Biochemist: A lone tryptophan sits on a loop in an otherwise largely helical site. It belongs to our target, a bacterial protein of the gluconate 2-dehydrogenase subunit 3 family.

The target sequence is: MSKETIIAMLDCLIPGDTTGWPAAGQHGLSSRFLELLDSLFEQADKYLEIMLAELPDNFSALSTEQQTACLSSIENTQPDAFEAVLKACYAAYYTDPHIRQILEKKTGYEARPPQPEGYHLPPFDESLLEPVRARGPIWRKVP

The starting minibinder, 65 residues long, is: PSEENVQSYRELSIRVFALIRERGPHPKLADAIEYVEDAWQALKEGKEKDLEYYLDQIEEILNSL

Modelled complex:
């Protein structure tokens, strides 16, 4: 259970790009990822153990192409564990305050505070947020 | 929590993350992810009324897409 391996895995799942999206692991999301995996999945410890056991010991030292191939193989052979880890990675990334600021800047969409007791904000005009450039880097399943 | 609400939580969560993989990040889907996290906390704490509110918000977002 290497922190270095988790960071490299997150960087491979959300690698960042030149348009301002940071890579998930290098952005420091490992602790939030683990917390959210625990919050979203009762079997979080098992899923993480499966992922880390399937990754080679030198995963963090592999090339990007080799890392992608490793994760794609796990997606095919251990889909439940992979999906849980991917969901937690996305949750950590897109709920991070800095990432939310990047998204707002690129789309013009204003972030909304949580509304736990029935209070809600008014709807906004989504036609103002038709940006092709809002997609950011994403993991794509290989058939 | 009721079996119906637990099942709704699973179905709506799967739909949110499937759309993120298909379309990429979107402000509405990012809001939906926050509601998924809130729904999980409400489910674990047995706060059924809060859970139903968060599930309604997720569904409203998904229907608007």
């Amino acid at each position: 259970m290497s922190k270095e391996t988790i960071i490299a895995m997150l960087d491979c799942l959300i690698p960042g790009d030149t348009t301002g999206w940071p890579a998930a692991g290098q952005h420091g999301l490992s602790s939030r990822f683990l917390e959210l995996l625990d919050s979203l999945f009762e079997q979080a410890d098992k899923y993480l153990e499966i992922m880390l056991a399937e990754l080679p010991d030198n995963f963090s030292a592999l090339s990007t192409e080799q890392q992608t191939a490793c994760l794609s193989s796990i997606e095919n052979t251990q889909p439940d564990a992979f999906e849980a880890v991917l969901k937690a990675c996305y949750a950590a990334y897109y709920t991070d305050p800095h990432i939310r600021q990047i998204l707002e800047k690129k789309t013009g969409y204003e972030a909304r505070p949580p509304q736990p007791e029935g209070y809600h904000l008014p709807p906004f005009d989504e036609s103002l947020l038709e940006p092709v450039r809002a997609r950011g880097p994403i993991w794509r399943k290989v058939p | 929590p009721s079996e119906e609400n637990v099942q709704s939580y699973r179905e709506l969560s799967i739909r949110v993350f499937a759309l993120i993989r298909e379309r990429g990040p979107h402000p509405k889907l990012a809001d939906a992810i926050e509601y998924v996290e809130d729904a999980w906390q409400a489910l674990k704490e047995g706060k059924e009324k809060d859970l139903e509110y968060y599930l309604d918000q997720i569904e409203e977002i998904l229907n608007s897409l």

What kind of evidence do we have?

Structural biologist: Every structure and outcome here is computed, not measured in an assay. Each round is compared with the baseline, the best design so far.

Biochemist: Round one is I20N, in the binder's first helix. How does it fare?

Structural biologist: It ranks worse. Ile20 rests against target Tyr90, and with asparagine the binder cannot be placed reliably. A polar amide is probably a poor partner for that aromatic surface.

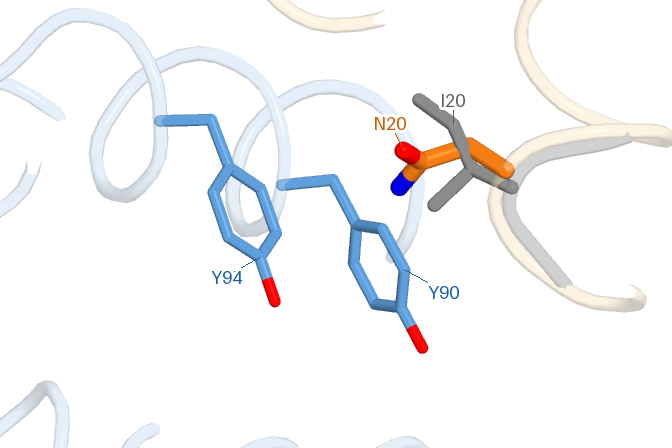
I20N laid onto the earlier pose, with the old side chain gray, the new one orange, and target Tyr90 and Tyr94 blue. Dashes in these pictures mark polar contacts in a single prediction; the text counts only contacts that most of the models share.

Biochemist: What about Y53F, in the third helix?

Structural biologist: It ranks about level, so the baseline stays. The ring trades target Gln115 for Pro116, and binder His26 picks up target Phe124. The hydroxyl seems to matter little.

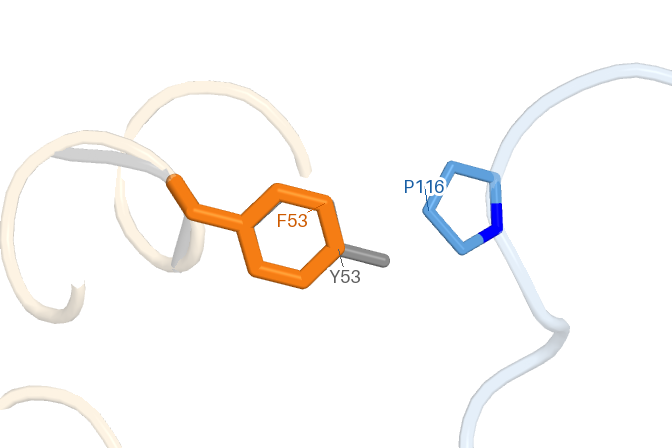
Y53F beside target Pro116, with the old binder laid onto the new pose.

Biochemist: And E34Q, in the second helix?

Structural biologist: The ranking hardly moves. Glu34 forms a salt bridge with target Arg100, whereas neutral glutamine leans on target Thr95. Binder Asp31 also stops packing against target Tyr109. The gain and losses may cancel, and Glu34 stays.

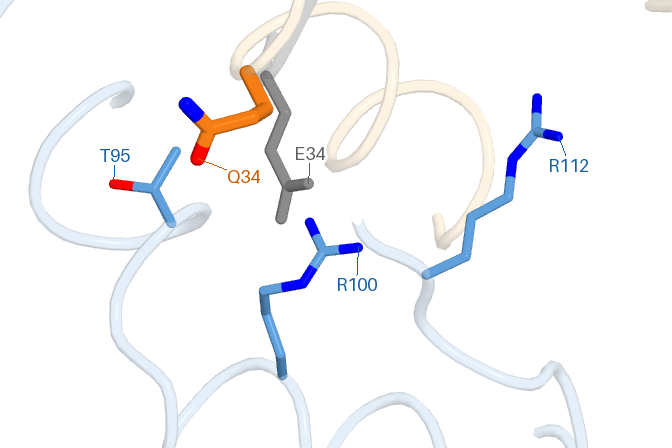
E34Q with target Thr95, Arg100 and Arg112.

Biochemist: The next round pairs D31Y and W40S on that helix.

Structural biologist: They tie with the baseline and are not kept. Asp31's salt bridge to target Arg100 and hydrogen bond to Tyr109 give way to a tyrosine lying against both, as well as Arg112, Pro113 and Leu121, and bonding to the Glu110 backbone. Trp40's packing against target Ser39 and Leu40 becomes a serine hydrogen bond to the Ser39 backbone. New contacts alone don't guarantee a better rank.

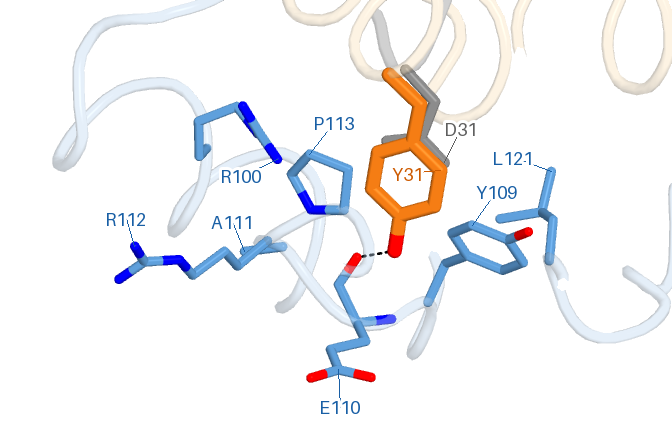
D31Y among target Arg100, Tyr109, Glu110, Arg112, Pro113 and Leu121.

Biochemist: How do F17D and V36M do?

Structural biologist: They come out behind in the prediction, with no dependable placement. Phe17, in the first helix, lies along target Lys87, while Val36, in the second, has no steady partner. Aspartate may sacrifice packing on the lysine's hydrocarbon stem, but methionine could also disturb the binder itself.

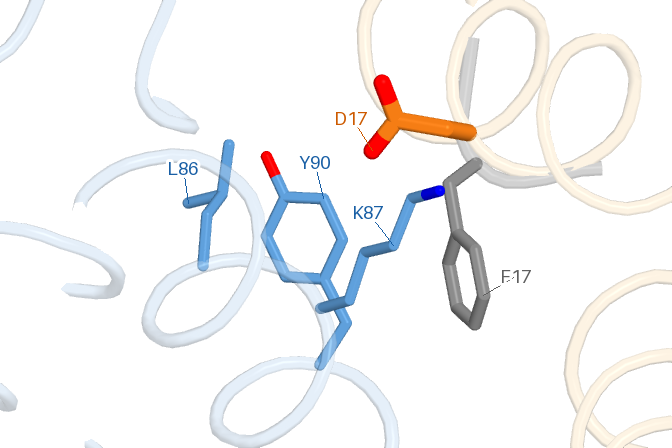
F17D with target Leu86, Lys87 and Tyr90.

Biochemist: What does G24W do, in the loop between those helices?

Structural biologist: It leaves the rank essentially unchanged. Glycine only grazes target Arg135 and Ile138; tryptophan packs against them and reaches target Trp21, Tyr93 and Tyr94. But the binder shifts and its Pro25 leaves Tyr94, perhaps offsetting the gain. The starting design remains the baseline.

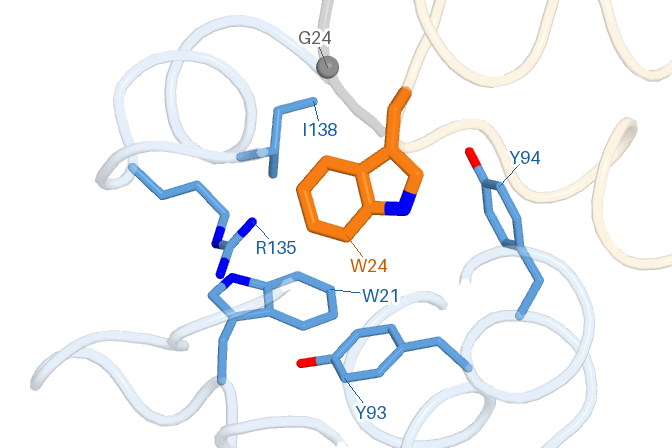
G24W among target Trp21, Tyr93, Tyr94, Arg135 and Ile138.

Biochemist: Then P27K with W40N, both in the second helix?

Structural biologist: That pair ranks far better and becomes the baseline. Asn40 keeps tryptophan's contact with target Leu40 and adds hydrogen bonds to the backbone and side chain of Ser39, a natural role for a small amide. The binder repositions, and Pro27's packing against target Leu103, Thr107 and Tyr109 gives way to a lysine near Arg100. Those like charges don't explain a gain, though removing proline might let the helix settle differently. Neither edit can take the credit alone.

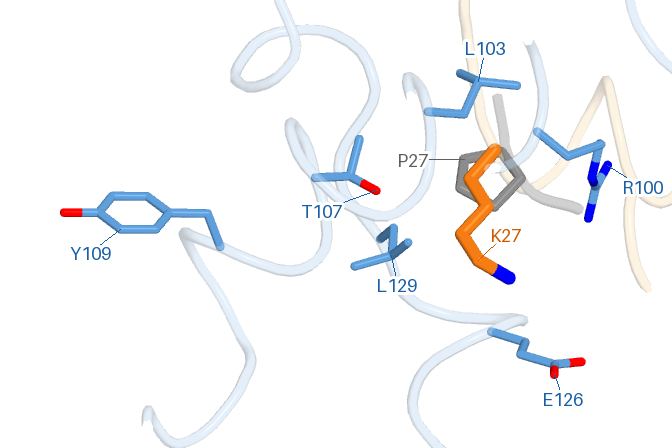
P27K with target Arg100, Leu103, Thr107 and Tyr109.

Biochemist: From there, what about I14W and K27H?

Structural biologist: The variant is expected to be a much weaker binder. Ile14, in the first helix, skims target Glu83 and Lys87, and tryptophan skims only Glu83. His27 meets target Leu103 instead of sitting by Arg100, while the pose shifts and binder Glu34 loses target Thr95. Relieving the like-charge pairing is evidently not enough here.

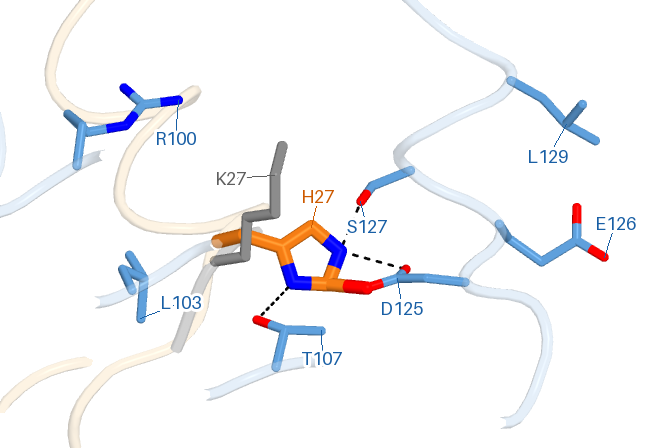
K27H with target Arg100, Leu103 and Thr107.

Biochemist: And S13E with P25T?

Structural biologist: They fall far behind in the prediction. In the first helix, Ser13's light touch on target Lys87 becomes a salt bridge. In the loop, Pro25 rests on target Trp21, whereas threonine hydrogen-bonds to Tyr94 and touches Leu103. However, the binder moves and its Asn40 loses the bond to the target's Ser39 backbone. The local gains may cost the overall fit.

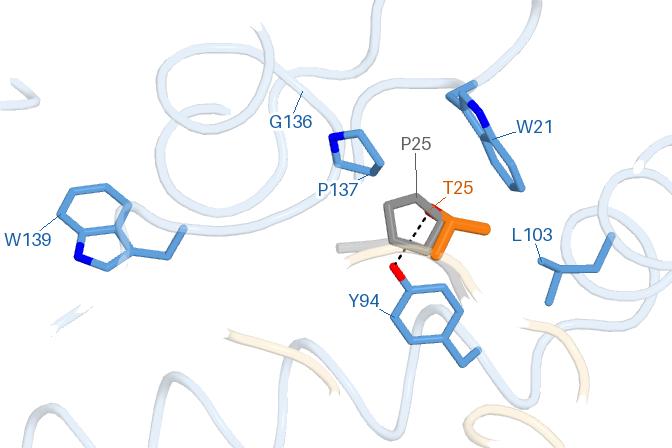
P25T with target Trp21, Tyr94 and Leu103.

Biochemist: What happens with Y9E and H26I?

Structural biologist: They rank far worse. Tyr9, in the first helix, brushes target Leu40, and glutamate finds no steady partner. Loop position 26 scarcely reaches target Leu103 with either side chain. The pose changes, but these faint contacts don't explain so large a drop.

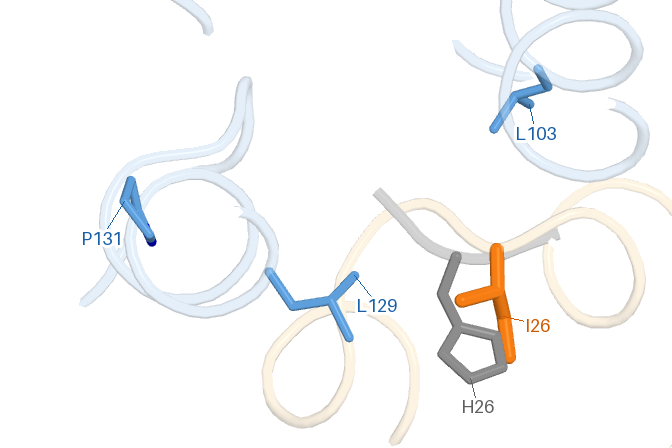
H26I with target Leu103, Leu129 and Pro131.

Biochemist: How about I14D?

Structural biologist: It comes out ahead in the prediction and joins the baseline. Where isoleucine only skims the surface, aspartate forms a salt bridge with target Lys87. That attraction apparently outweighs repulsion from the target's nearby Glu83.

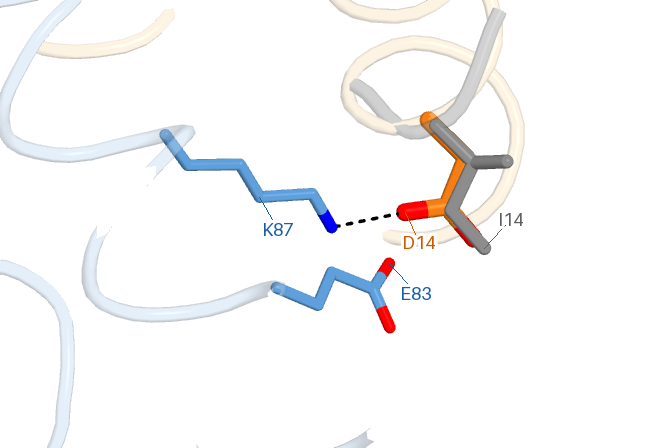
I14D with target Glu83 and Lys87.

Biochemist: Next come E22H and A30D.

Structural biologist: That design ranks far worse, and its position on the target is uncertain. Glu22, in the first helix, has no stable contact in this baseline. Ala30, in the second, nestles against target Tyr94 and Arg100, with a backbone hydrogen bond to the arginine. Aspartate may be too large or polar there, though its effect isn't separated from the histidine's.

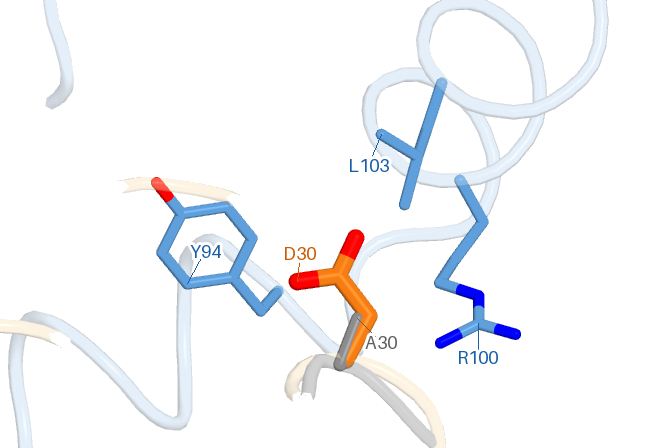
A30D laid onto the earlier pose, with target Tyr94, Arg100 and Leu103.

Biochemist: What of D14R and R21Y, both in the first helix?

Structural biologist: A much weaker binder is expected, and no convincing arrangement emerges. Arginine at 14 replaces the acid paired with target Lys87, plausibly turning attraction into repulsion. The variant also gives up Arg21, which bridges to target Glu75 and lies against Leu86, Tyr90 and Trp139. Either edit could be responsible.

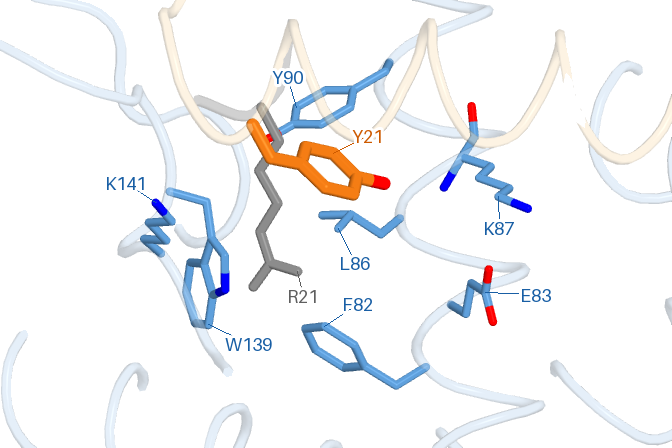
R21Y laid onto the earlier pose, with target Leu86, Lys87, Tyr90 and Trp139.

Biochemist: And F17Y with H26S?

Structural biologist: The prediction puts them far behind. Phe17 fits against target Lys87, Tyr90 and Ala91, and tyrosine loses Ala91. Position 26 stays marginal. As the binder shifts, its Ile20 and Ala30 both leave target Tyr94. The added hydroxyl may not suit a snug nonpolar patch, but the loop edit could contribute.

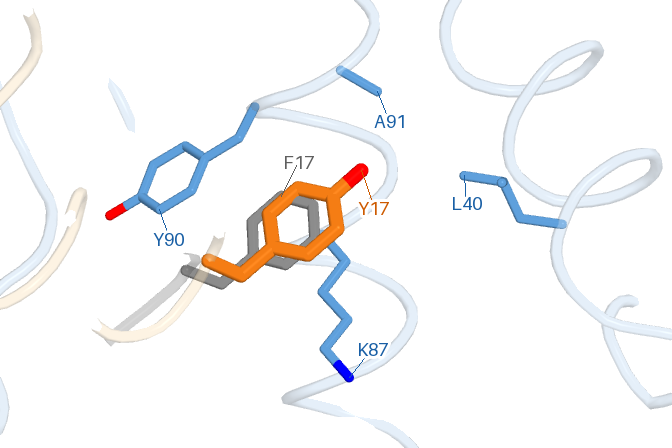
F17Y with target Leu40, Lys87, Tyr90 and Ala91.

Biochemist: How does the round with R21F and E37L go?

Structural biologist: It ranks better, and both edits are carried forward. Phe21 gives up arginine's salt bridge to target Glu75 and contact with Trp139, settling against Leu86, Lys87 and Tyr90. In the second helix, Leu37 gives up glutamate's bridge to target Arg32, keeps Leu36 and adds Leu40 and Thr95. The pose adjusts, bringing binder Pro25 onto target Val132. For the pair, nonpolar packing seems worth more than the lost salt bridges.

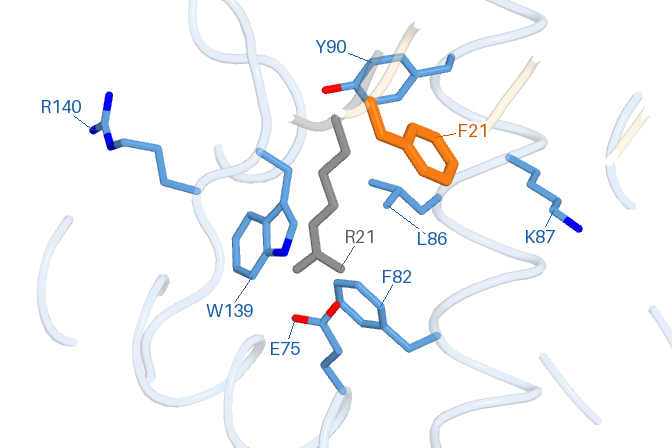
R21F with target Glu75, Leu86, Lys87, Tyr90 and Trp139.

Biochemist: Back in the loop, what about G24L and H26N?

Structural biologist: Together they rank worse. Both positions make only glancing contact, before and after, near target Ile138 and Leu103 respectively. Yet the binder moves: its Phe17 loses target Tyr90, and its Pro25 loses target Trp21 and Val132. Glycine may ease the turn, although tryptophan's neutral result on the starting design suggests it isn't essential.

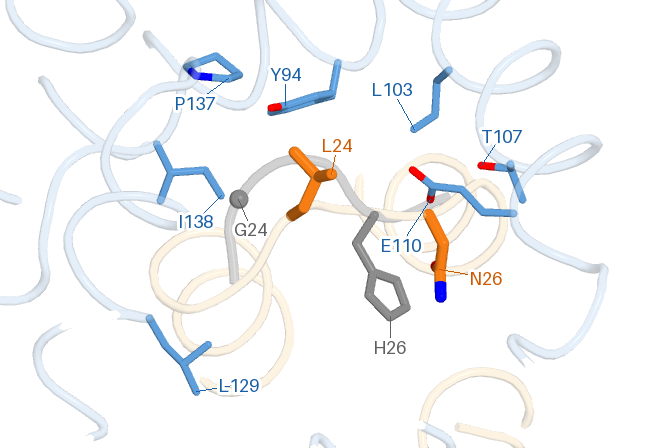
G24L and H26N with target Tyr94, Leu103, Thr107, Glu110 and Ile138.

Biochemist: And I33V, in the second helix?

Structural biologist: It is expected to be a weaker binder. Isoleucine spans target Ala91 and Tyr94, while valine, a carbon shorter, reaches only Ala91. In the shifted pose, binder Ala30 also loses Tyr94, and binder Pro25 loses target Val132 and Pro137. That extra carbon seems to help seat its neighbours too.

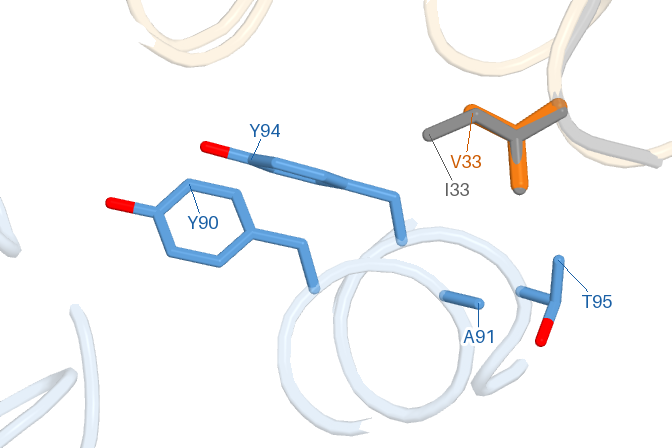
I33V with target Tyr90, Ala91, Tyr94 and Thr95.

Biochemist: What does L37W do?

Structural biologist: It ranks far worse, with no trustworthy placement. Leucine fits among target Leu36, Leu40 and Thr95. The spot also accepts glutamate in earlier baselines, so tryptophan is probably too bulky.

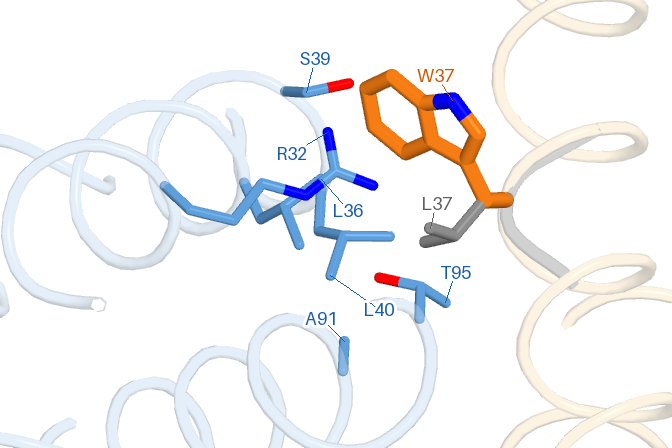
L37W laid onto the earlier pose, with target Leu36, Leu40 and Thr95.

Biochemist: Which design is best overall?

Structural biologist: The one carrying I14D, R21F, P27K, E37L and W40N. It ranks far better than the start, and its interface is predicted with confidence.

Its sequence is: PSEENVQSYRELSDRVFALIFERGPHKKLADAIEYVLDANQALKEGKEKDLEYYLDQIEEILNSL

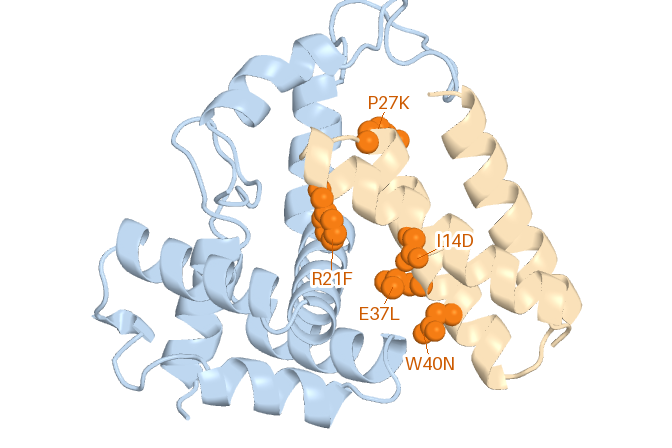
The whole final complex, with the target pale blue, the binder pale orange, and side chains that differ from the start as orange spheres.

Biochemist: So what does this target want from a binder?

Structural biologist: The predictions favor a closely fitted nonpolar centre. On the binder's first helix, Phe17, Ile20 and Phe21 cover the target helix from Leu86 to Tyr94. On the second, small Ala30 and medium-sized Ile33 and Leu37 fit around target Ala91, Tyr94 and Thr95, with the leucine reaching Leu36 and Leu40. Between the helices, binder Pro25 meets the target's loop tryptophan, Trp21.

Around that centre, they favor matched polar groups: binder Asp14 for target Lys87, and a small hydrogen-bonding residue such as Asn40 for target Ser39. The evidence for Asn40 is shared with Lys27, as that for Phe21 is with Leu37. Binder Asp31 and Glu34 pair with target Arg100, though both look replaceable in the starting design.

They disfavor a polar amide at binder position 20, a shorter side chain at 33 and a bulky ring at 37. Paired edits also argue, less directly, against charge at 17 or 30, a hydroxyl on Phe17, a large or positive residue at 14, and replacing Pro25 or His26.